The target is a TRAM domain-containing protein from Verrucomicrobiales.

Target sequence: MMEIADRIETVAVIRRVLSPRTCHAVLPNGKEVFGTIGKRQPDFPLHEGASVRIRMHVADFSYGEMLEAA

Starting nanobody (VHH), numbered sequentially: QVQLQESGGGLVQPGGSLRLSCAASGFTSSLKAMYWVRQAPGEGREWVSVIVIGDGDTYYADSVKGRFTIARDNVKNTLYLLMDSLKSDDTAVYYCAAVSPDYRTRSITTHWGQGTQVTVSS

Co-folded model of the target and the binder:
């Protein structure tokens, strides 16, 4: 499997659901991020307090792509 | 136009400690983040830790959290990785990397060092 060298993946906890595909979530370091389910991904349910795996570019940690329920 | 040079790798026993350094030179004023990536023999590259330039936020891979510390000296333009409680599966070539904007293409340019070997062996 090819690893993406300029992306990181971590688990974040959903703080507030904004739409079926968007939320505010909290990273392990306490920072809030804006999370989105990518256009090419199947939807999965978003619930306050749930954990999600999120991918972020190392150049900008203010938002990320939610990949799956963790 | 950005040059990165790693140092500080070596042979260490399990449970030991090591500090890696990465000196940055050239056009460094536009860097957005610096980070460490490692590659064990026969494996793909794995991100290790990131520090955001400006606000100083840090991020760690789960496999190193609690054992490794990333830090940056802004005066010396030097990135560090303090590695404690080293295990044999930390054996890898560790690369320093940095990202800057490329305004011509509206994208990100990644700059890489040459790598430094860390070997954790009994």
């Amino acid at each position: 499997m090819m690893e993406i060298a300029d992306r990181i993946e971590t688990v974040a906890v959903i703080r507030r659901v904004l739409s079926p595909r968007t939320c505010h979530a909290v990273l392990p370091n306490g920072k809030e991020v804006f999370g989105t389910i990518g256009k090419r991904q199947p939807d999965f349910p978003l619930h306050e307090g749930a954990s999600v795996r999120i991918r972020m570019h190392v150049a900008d940690f203010s938002y990320g792509e939610m990949l799956e329920a963790a | 136009q950005v040059q990165l040079q790693e140092s500080g790798g070596g042979l260490v026993q399990p449970g030991g400690s090591l500090r890696l350094s990465c000196a940055a030179s050239g056009f460094t004023s536009s860097l957005k983040a610096m980070y460490w990536v490692r590659q064990a023999p026969g494996e793909g590259r794995e991100w290790v830790s990131v520090i955001v330039i400006g606000d100083g936020d840090t991020y760690y891979a789960d496999s190193v959290k609690g054992r490794f510390t990333i830090a940056r000296d802004n005066v010396k333009n030097t990135l560090y990785l303090l590695m404690d409680s080293l295990k044999s599966d930390d054996t890898a070539v560790y690369y320093c990397a940095a990202v800057s904007p490329d305004y011509r293409t509206r994208s990100i340019t990644t700059h890489w060092g040459q790598g430094t070997q860390v070997t954790v062996s009994s």

All structures and binding effects described here are computed, not measured.

## Variant 1: V52W

V52W puts a bulky tryptophan in the binder's CDR2. The starting design, our first baseline, cannot be placed reliably on the target, so the valine's contacts are unknown. The variant ranks worse and is dropped. Its placement is also uncertain, leaving no structural explanation.

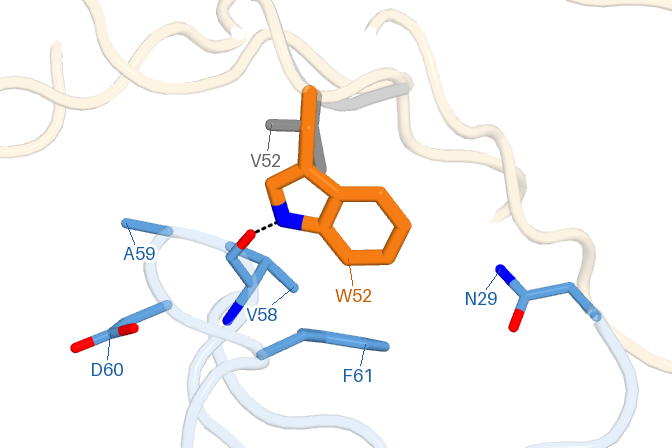
V52W, with the old side chain gray, the new one orange, and target residues including V58, A59 and F61 blue. Dashes in these pictures mark polar contacts in a single prediction; the text counts only contacts that most of the models share.

## Variant 2: Y59L

Y59L replaces a CDR2 tyrosine, whose contacts are likewise unknown, with leucine. The mutation is predicted to be helpful and joins the baseline. The binder now has a well-defined position, with L59 against target I8, P28, N29 and F61. A compact nonpolar side chain probably suits this largely hydrophobic patch.

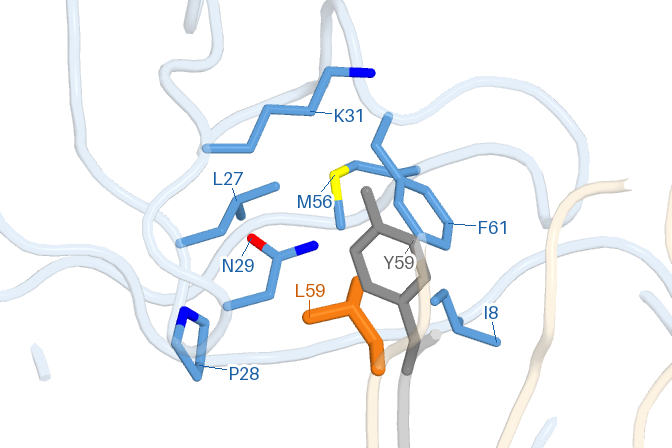
Y59L with target I8, L27, P28, N29 and F61.

## Variant 3: I108F

In CDR3, I108F exchanges an isoleucine resting on target H57 for phenylalanine. This variant ranks better and becomes the baseline. F108 reaches both H57 and A59 of the target, while binder V50 gains contact with target I8. The broader ring plausibly covers this surface more fully.

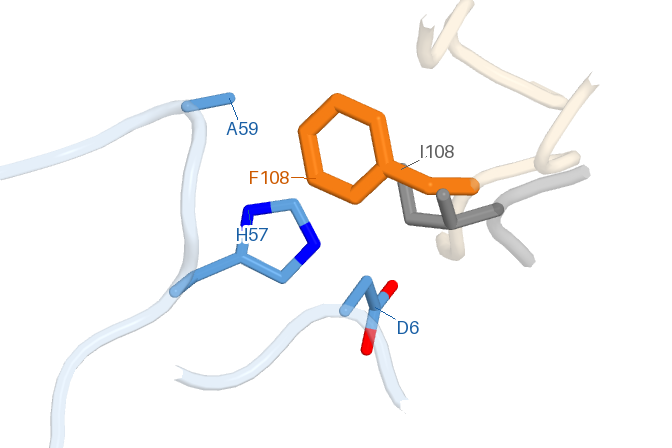
I108F with target D6, H57 and A59.

## Variant 4: L59Y

L59Y restores tyrosine where the baseline's leucine now touches target L27, P28, N29 and F61. The reversal is predicted to impair binding, so leucine stays.

Y59 hydrogen-bonds to N29 but loses P28. Elsewhere, binder V99 and W112 gain contacts, while binder A33 leaves target V58 and A59, and binder W47 stops packing against target E9. The larger ring seems to shift the interface at a cost the hydrogen bond does not repay.

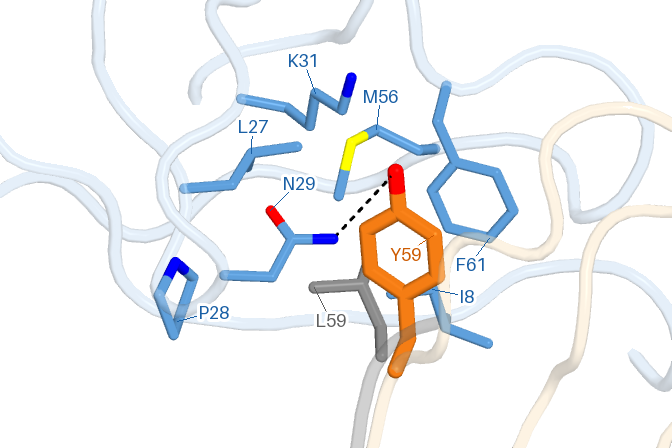
L59Y with target L27, P28, N29 and F61.

## Variant 5: Y35N

The CDR1 tyrosine at 35 lies against target V58, and Y35N makes it a small polar amide. The variant ranks far worse and is discarded. No reliable binding position remains, suggesting that the ring's cover over the hydrophobic valine helps anchor the complex.

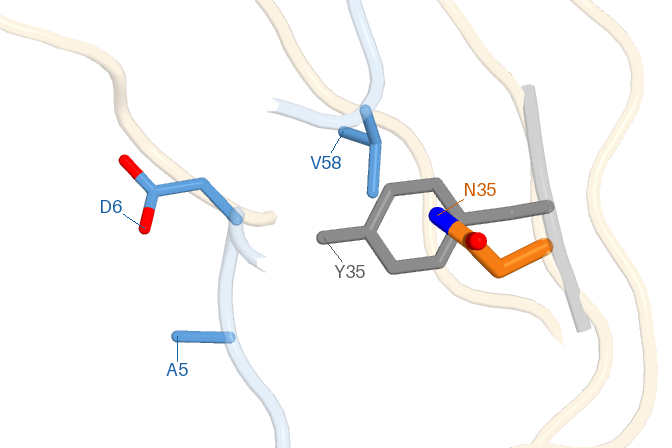
Y35N with target A5, D6 and V58.

## Variant 6: T58N

T58N alters a CDR2 residue whose backbone hydrogen-bonds to target N29. It is predicted to be harmless but brings no clear gain, and threonine is retained. N58 makes the same bond, as one might expect of an interaction that does not use the side chain.

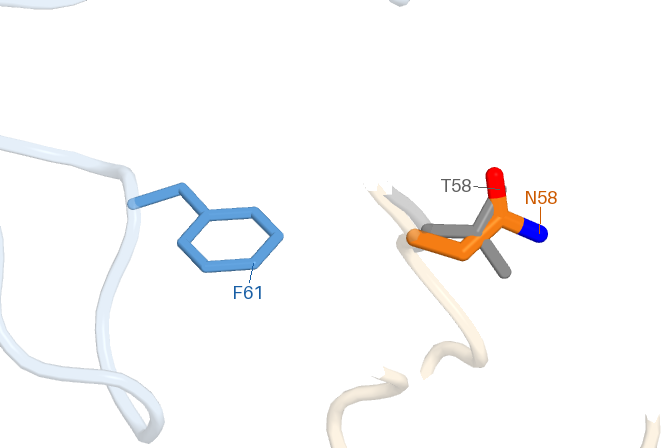
T58N with target F61.

## Variant 7: V52M

V52M lengthens the binder valine that now sits against target A59 and F61. It ranks worse, leaving the baseline unchanged. Methionine keeps both partners, but binder A33 loses target V58 and A59, and binder V50 loses target I8. Extra bulk may push these neighbours away, which would also fit the earlier tryptophan result.

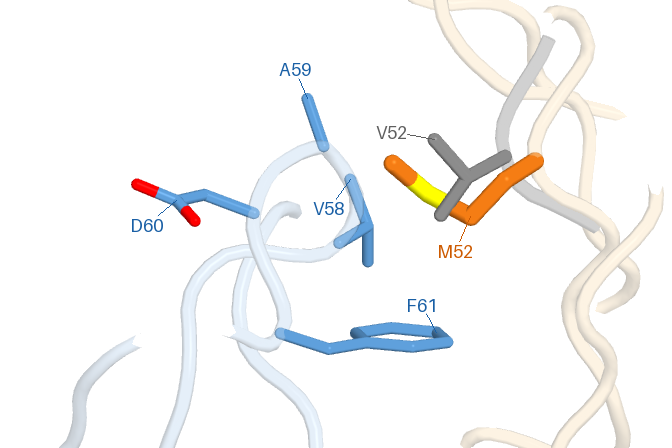
V52M with target V58, A59, D60 and F61.

## Variant 8: Y35R

Y35R swaps the binder's ring on target V58 for a long, positively charged arginine. The mutation is predicted to be very harmful and is not kept. As with asparagine, the binder's placement becomes uncertain. Length apparently cannot replace the ring, and burying a charge beside valine is probably costly.

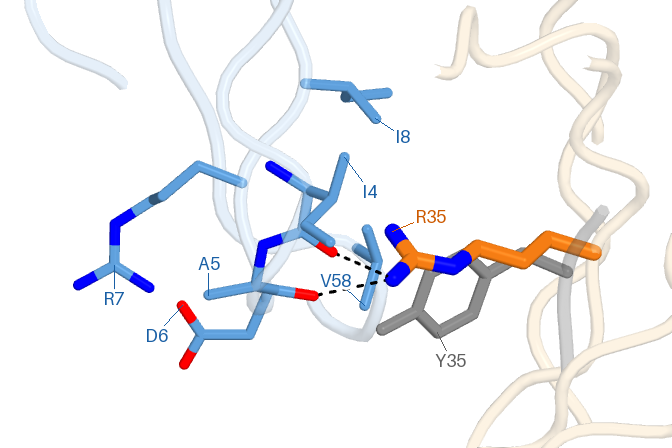
Y35R with target I4, A5, D6, R7, I8 and V58.

## Variant 9: F108Q

F108Q introduces glutamine where the binder's phenylalanine covers target H57 and A59. Because it ranks worse, phenylalanine remains. Q108 only grazes those residues, and binder V50 loses target I8. A flexible polar chain seems a poor substitute for a flat packing surface.

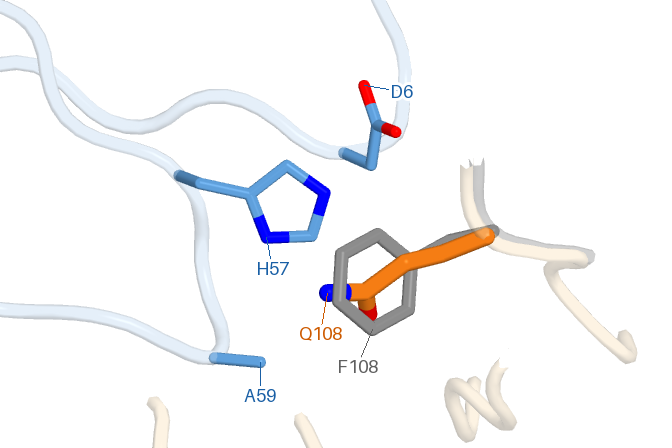
F108Q with target D6, H57 and A59.

## Variant 10: Y35F

Y35F removes just the hydroxyl from the binder tyrosine on target V58. It is predicted to impair binding and is set aside. The ring still meets V58, but binder W47 loses its packing with target E9 as binder W112 picks up target A5. The hydroxyl therefore appears to matter, although the baseline's contacts show no partner for it.

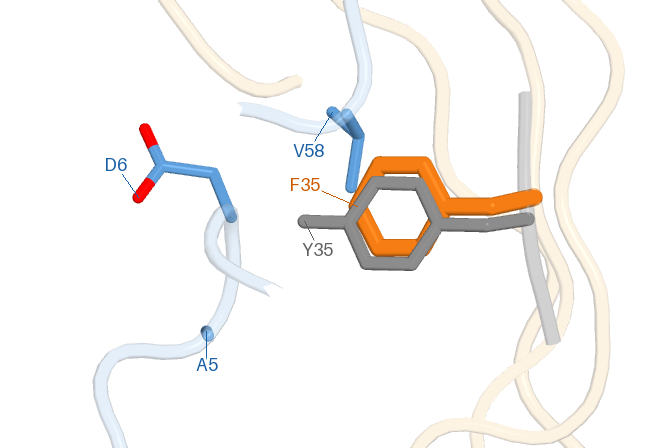
Y35F with target A5, D6 and V58.

## Variant 11: Y35V

Y35V trades the same tyrosine, on target V58, for a small hydrophobic residue. The variant ranks worse and is dropped. V35 still touches V58 and binder W112 gains target A5, but binder W47 and V50 lose packing with target E9 and I8, respectively. Nonpolar contact may preserve only part of tyrosine's role.

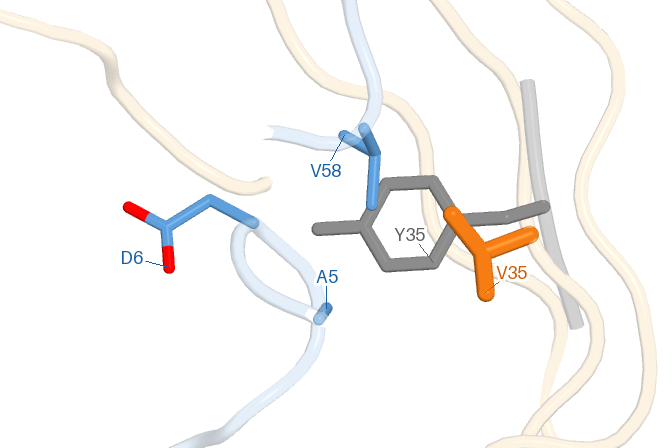
Y35V with target A5, D6 and V58.

## Variant 12: F108A

F108A cuts the binder side chain spanning target H57 and A59 down to a methyl group. This is predicted to be harmful, and the baseline stands. Alanine scarcely reaches H57 and misses A59; binder W47 also loses target E9, while binder W112 gains target A5. Lost packing surface is the likely cause.

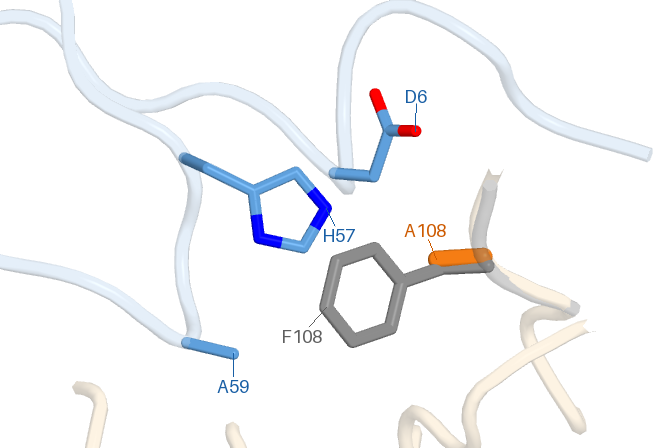
F108A with target D6, H57 and A59.

## Variant 13: F108T

F108T places a short, hydroxyl-bearing side chain where the binder's ring meets target H57 and A59. The variant ranks about the same, so F108 is carried forward.

Threonine lies against H57 and hydrogen-bonds to target D6 and H57, and binder W112 gains target A5. Well-placed polar bonds, which neither glutamine nor alanine makes here, seem to compensate for the missing ring.

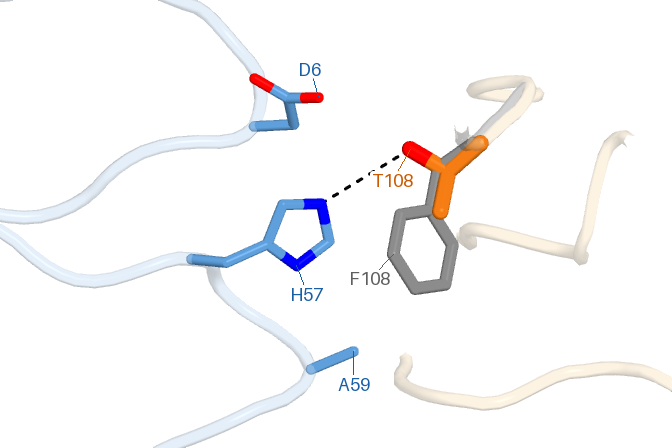
F108T with target D6, H57 and A59.

## Variant 14: K32W

In CDR1, K32W replaces a lysine that only brushes target A59 with tryptophan. The mutation is predicted to impair binding severely and is discarded. The binder no longer has a dependable placement. Lysine's slight contact does not explain this, though the large ring might disturb the loop.

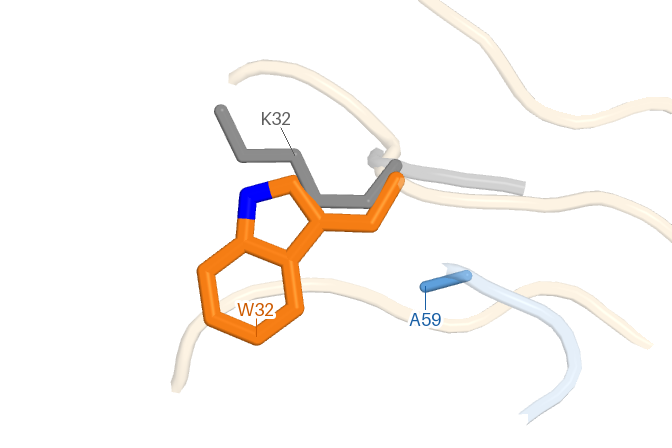
K32W, laid onto the earlier design's pose, with target A59.

## Variant 15: Y35T

Y35T substitutes threonine for the binder tyrosine on target V58. It ranks far worse, and tyrosine stays. T35 still touches V58 and binder W112 gains target A5, so the contacts do not account for the drop. Since similarly sized valine costs less, polarity without a ring may be especially unsuitable here.

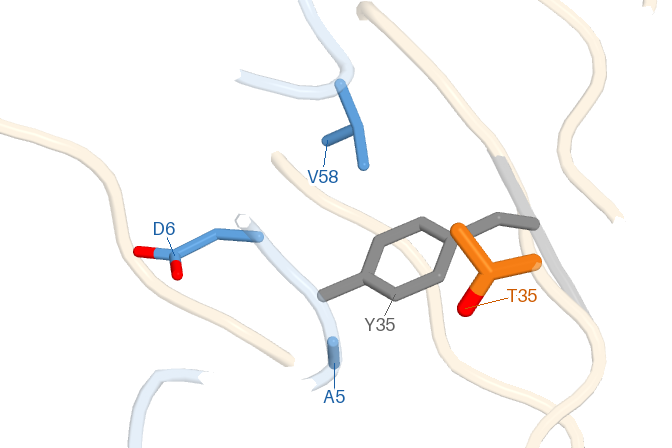
Y35T with target A5, D6 and V58.

## Variant 16: T110K

T110K puts lysine in place of a CDR3 threonine that hardly reaches target D6. It is predicted to improve binding and enters the baseline.

K110 lies along target E3 and D6, forms a salt bridge with E3 and hydrogen-bonds to the backbone of target I4. Binder Y35 adds packing with target I4 and A5, and binder R45 bonds to the backbone of E3. A long, positive side chain likely suits this acidic stretch and helps draw it against the binder.

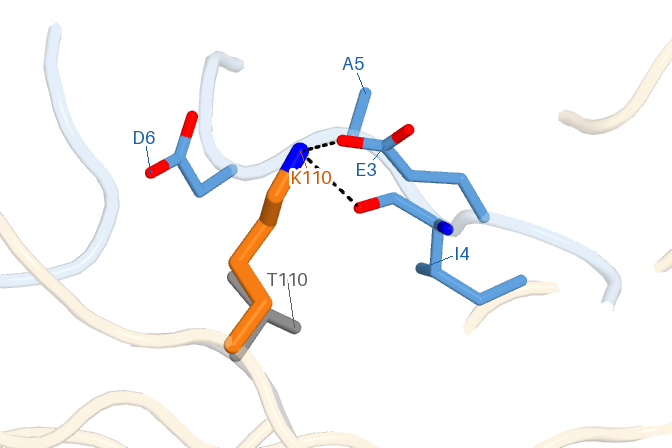
T110K with target E3, I4, A5 and D6.

## What the target wants

The best design combines Y59L, I108F and T110K. It ranks far better than the start, and its interface is predicted with confidence.

Final sequence: QVQLQESGGGLVQPGGSLRLSCAASGFTSSLKAMYWVRQAPGEGREWVSVIVIGDGDTLYADSVKGRFTIARDNVKNTLYLLMDSLKSDDTAVYYCAAVSPDYRTRSFTKHWGQGTQVTVSS

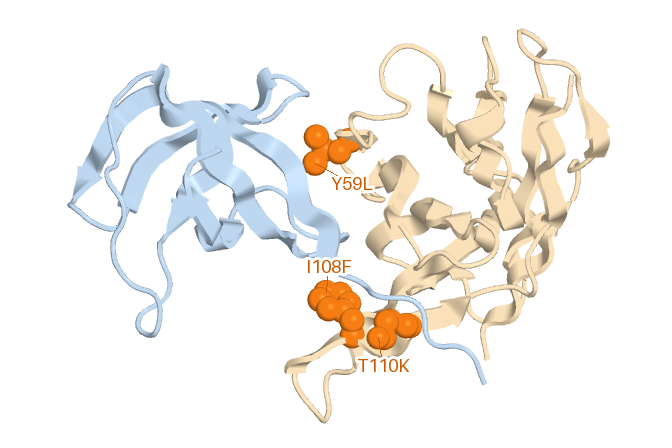
The final complex, with the target pale blue, the binder pale orange, and the side chains changed by Y59L, I108F and T110K as orange spheres.

The predictions favor compact hydrophobic residues around target F61: leucine at binder position 59, which also meets target L27, P28 and N29, and valine at 52. Binder A33, V50 and V99 help cover target V58, where tyrosine at binder position 35 outranks every replacement tried. At 108, facing target H57, either phenylalanine's packing or threonine's hydrogen bonding serves.

Near the target's N-terminus, the predictions favor lysine at binder position 110, opposite target E3. The binder's framework residues V37, R45, Y95 and W112 gather around target M2 to I4, and its W47 meets target I8 and E9. Elsewhere, binder D57 forms a salt bridge with target K31. These framework residues and D57 remain untested by mutation, while binder position 58, which bonds through its backbone, accepts threonine or asparagine.

The predictions argue against extra bulk at binder position 52, tyrosine at 59, glutamine or alanine at 108, and especially tryptophan at 32 or a small polar or charged residue at 35.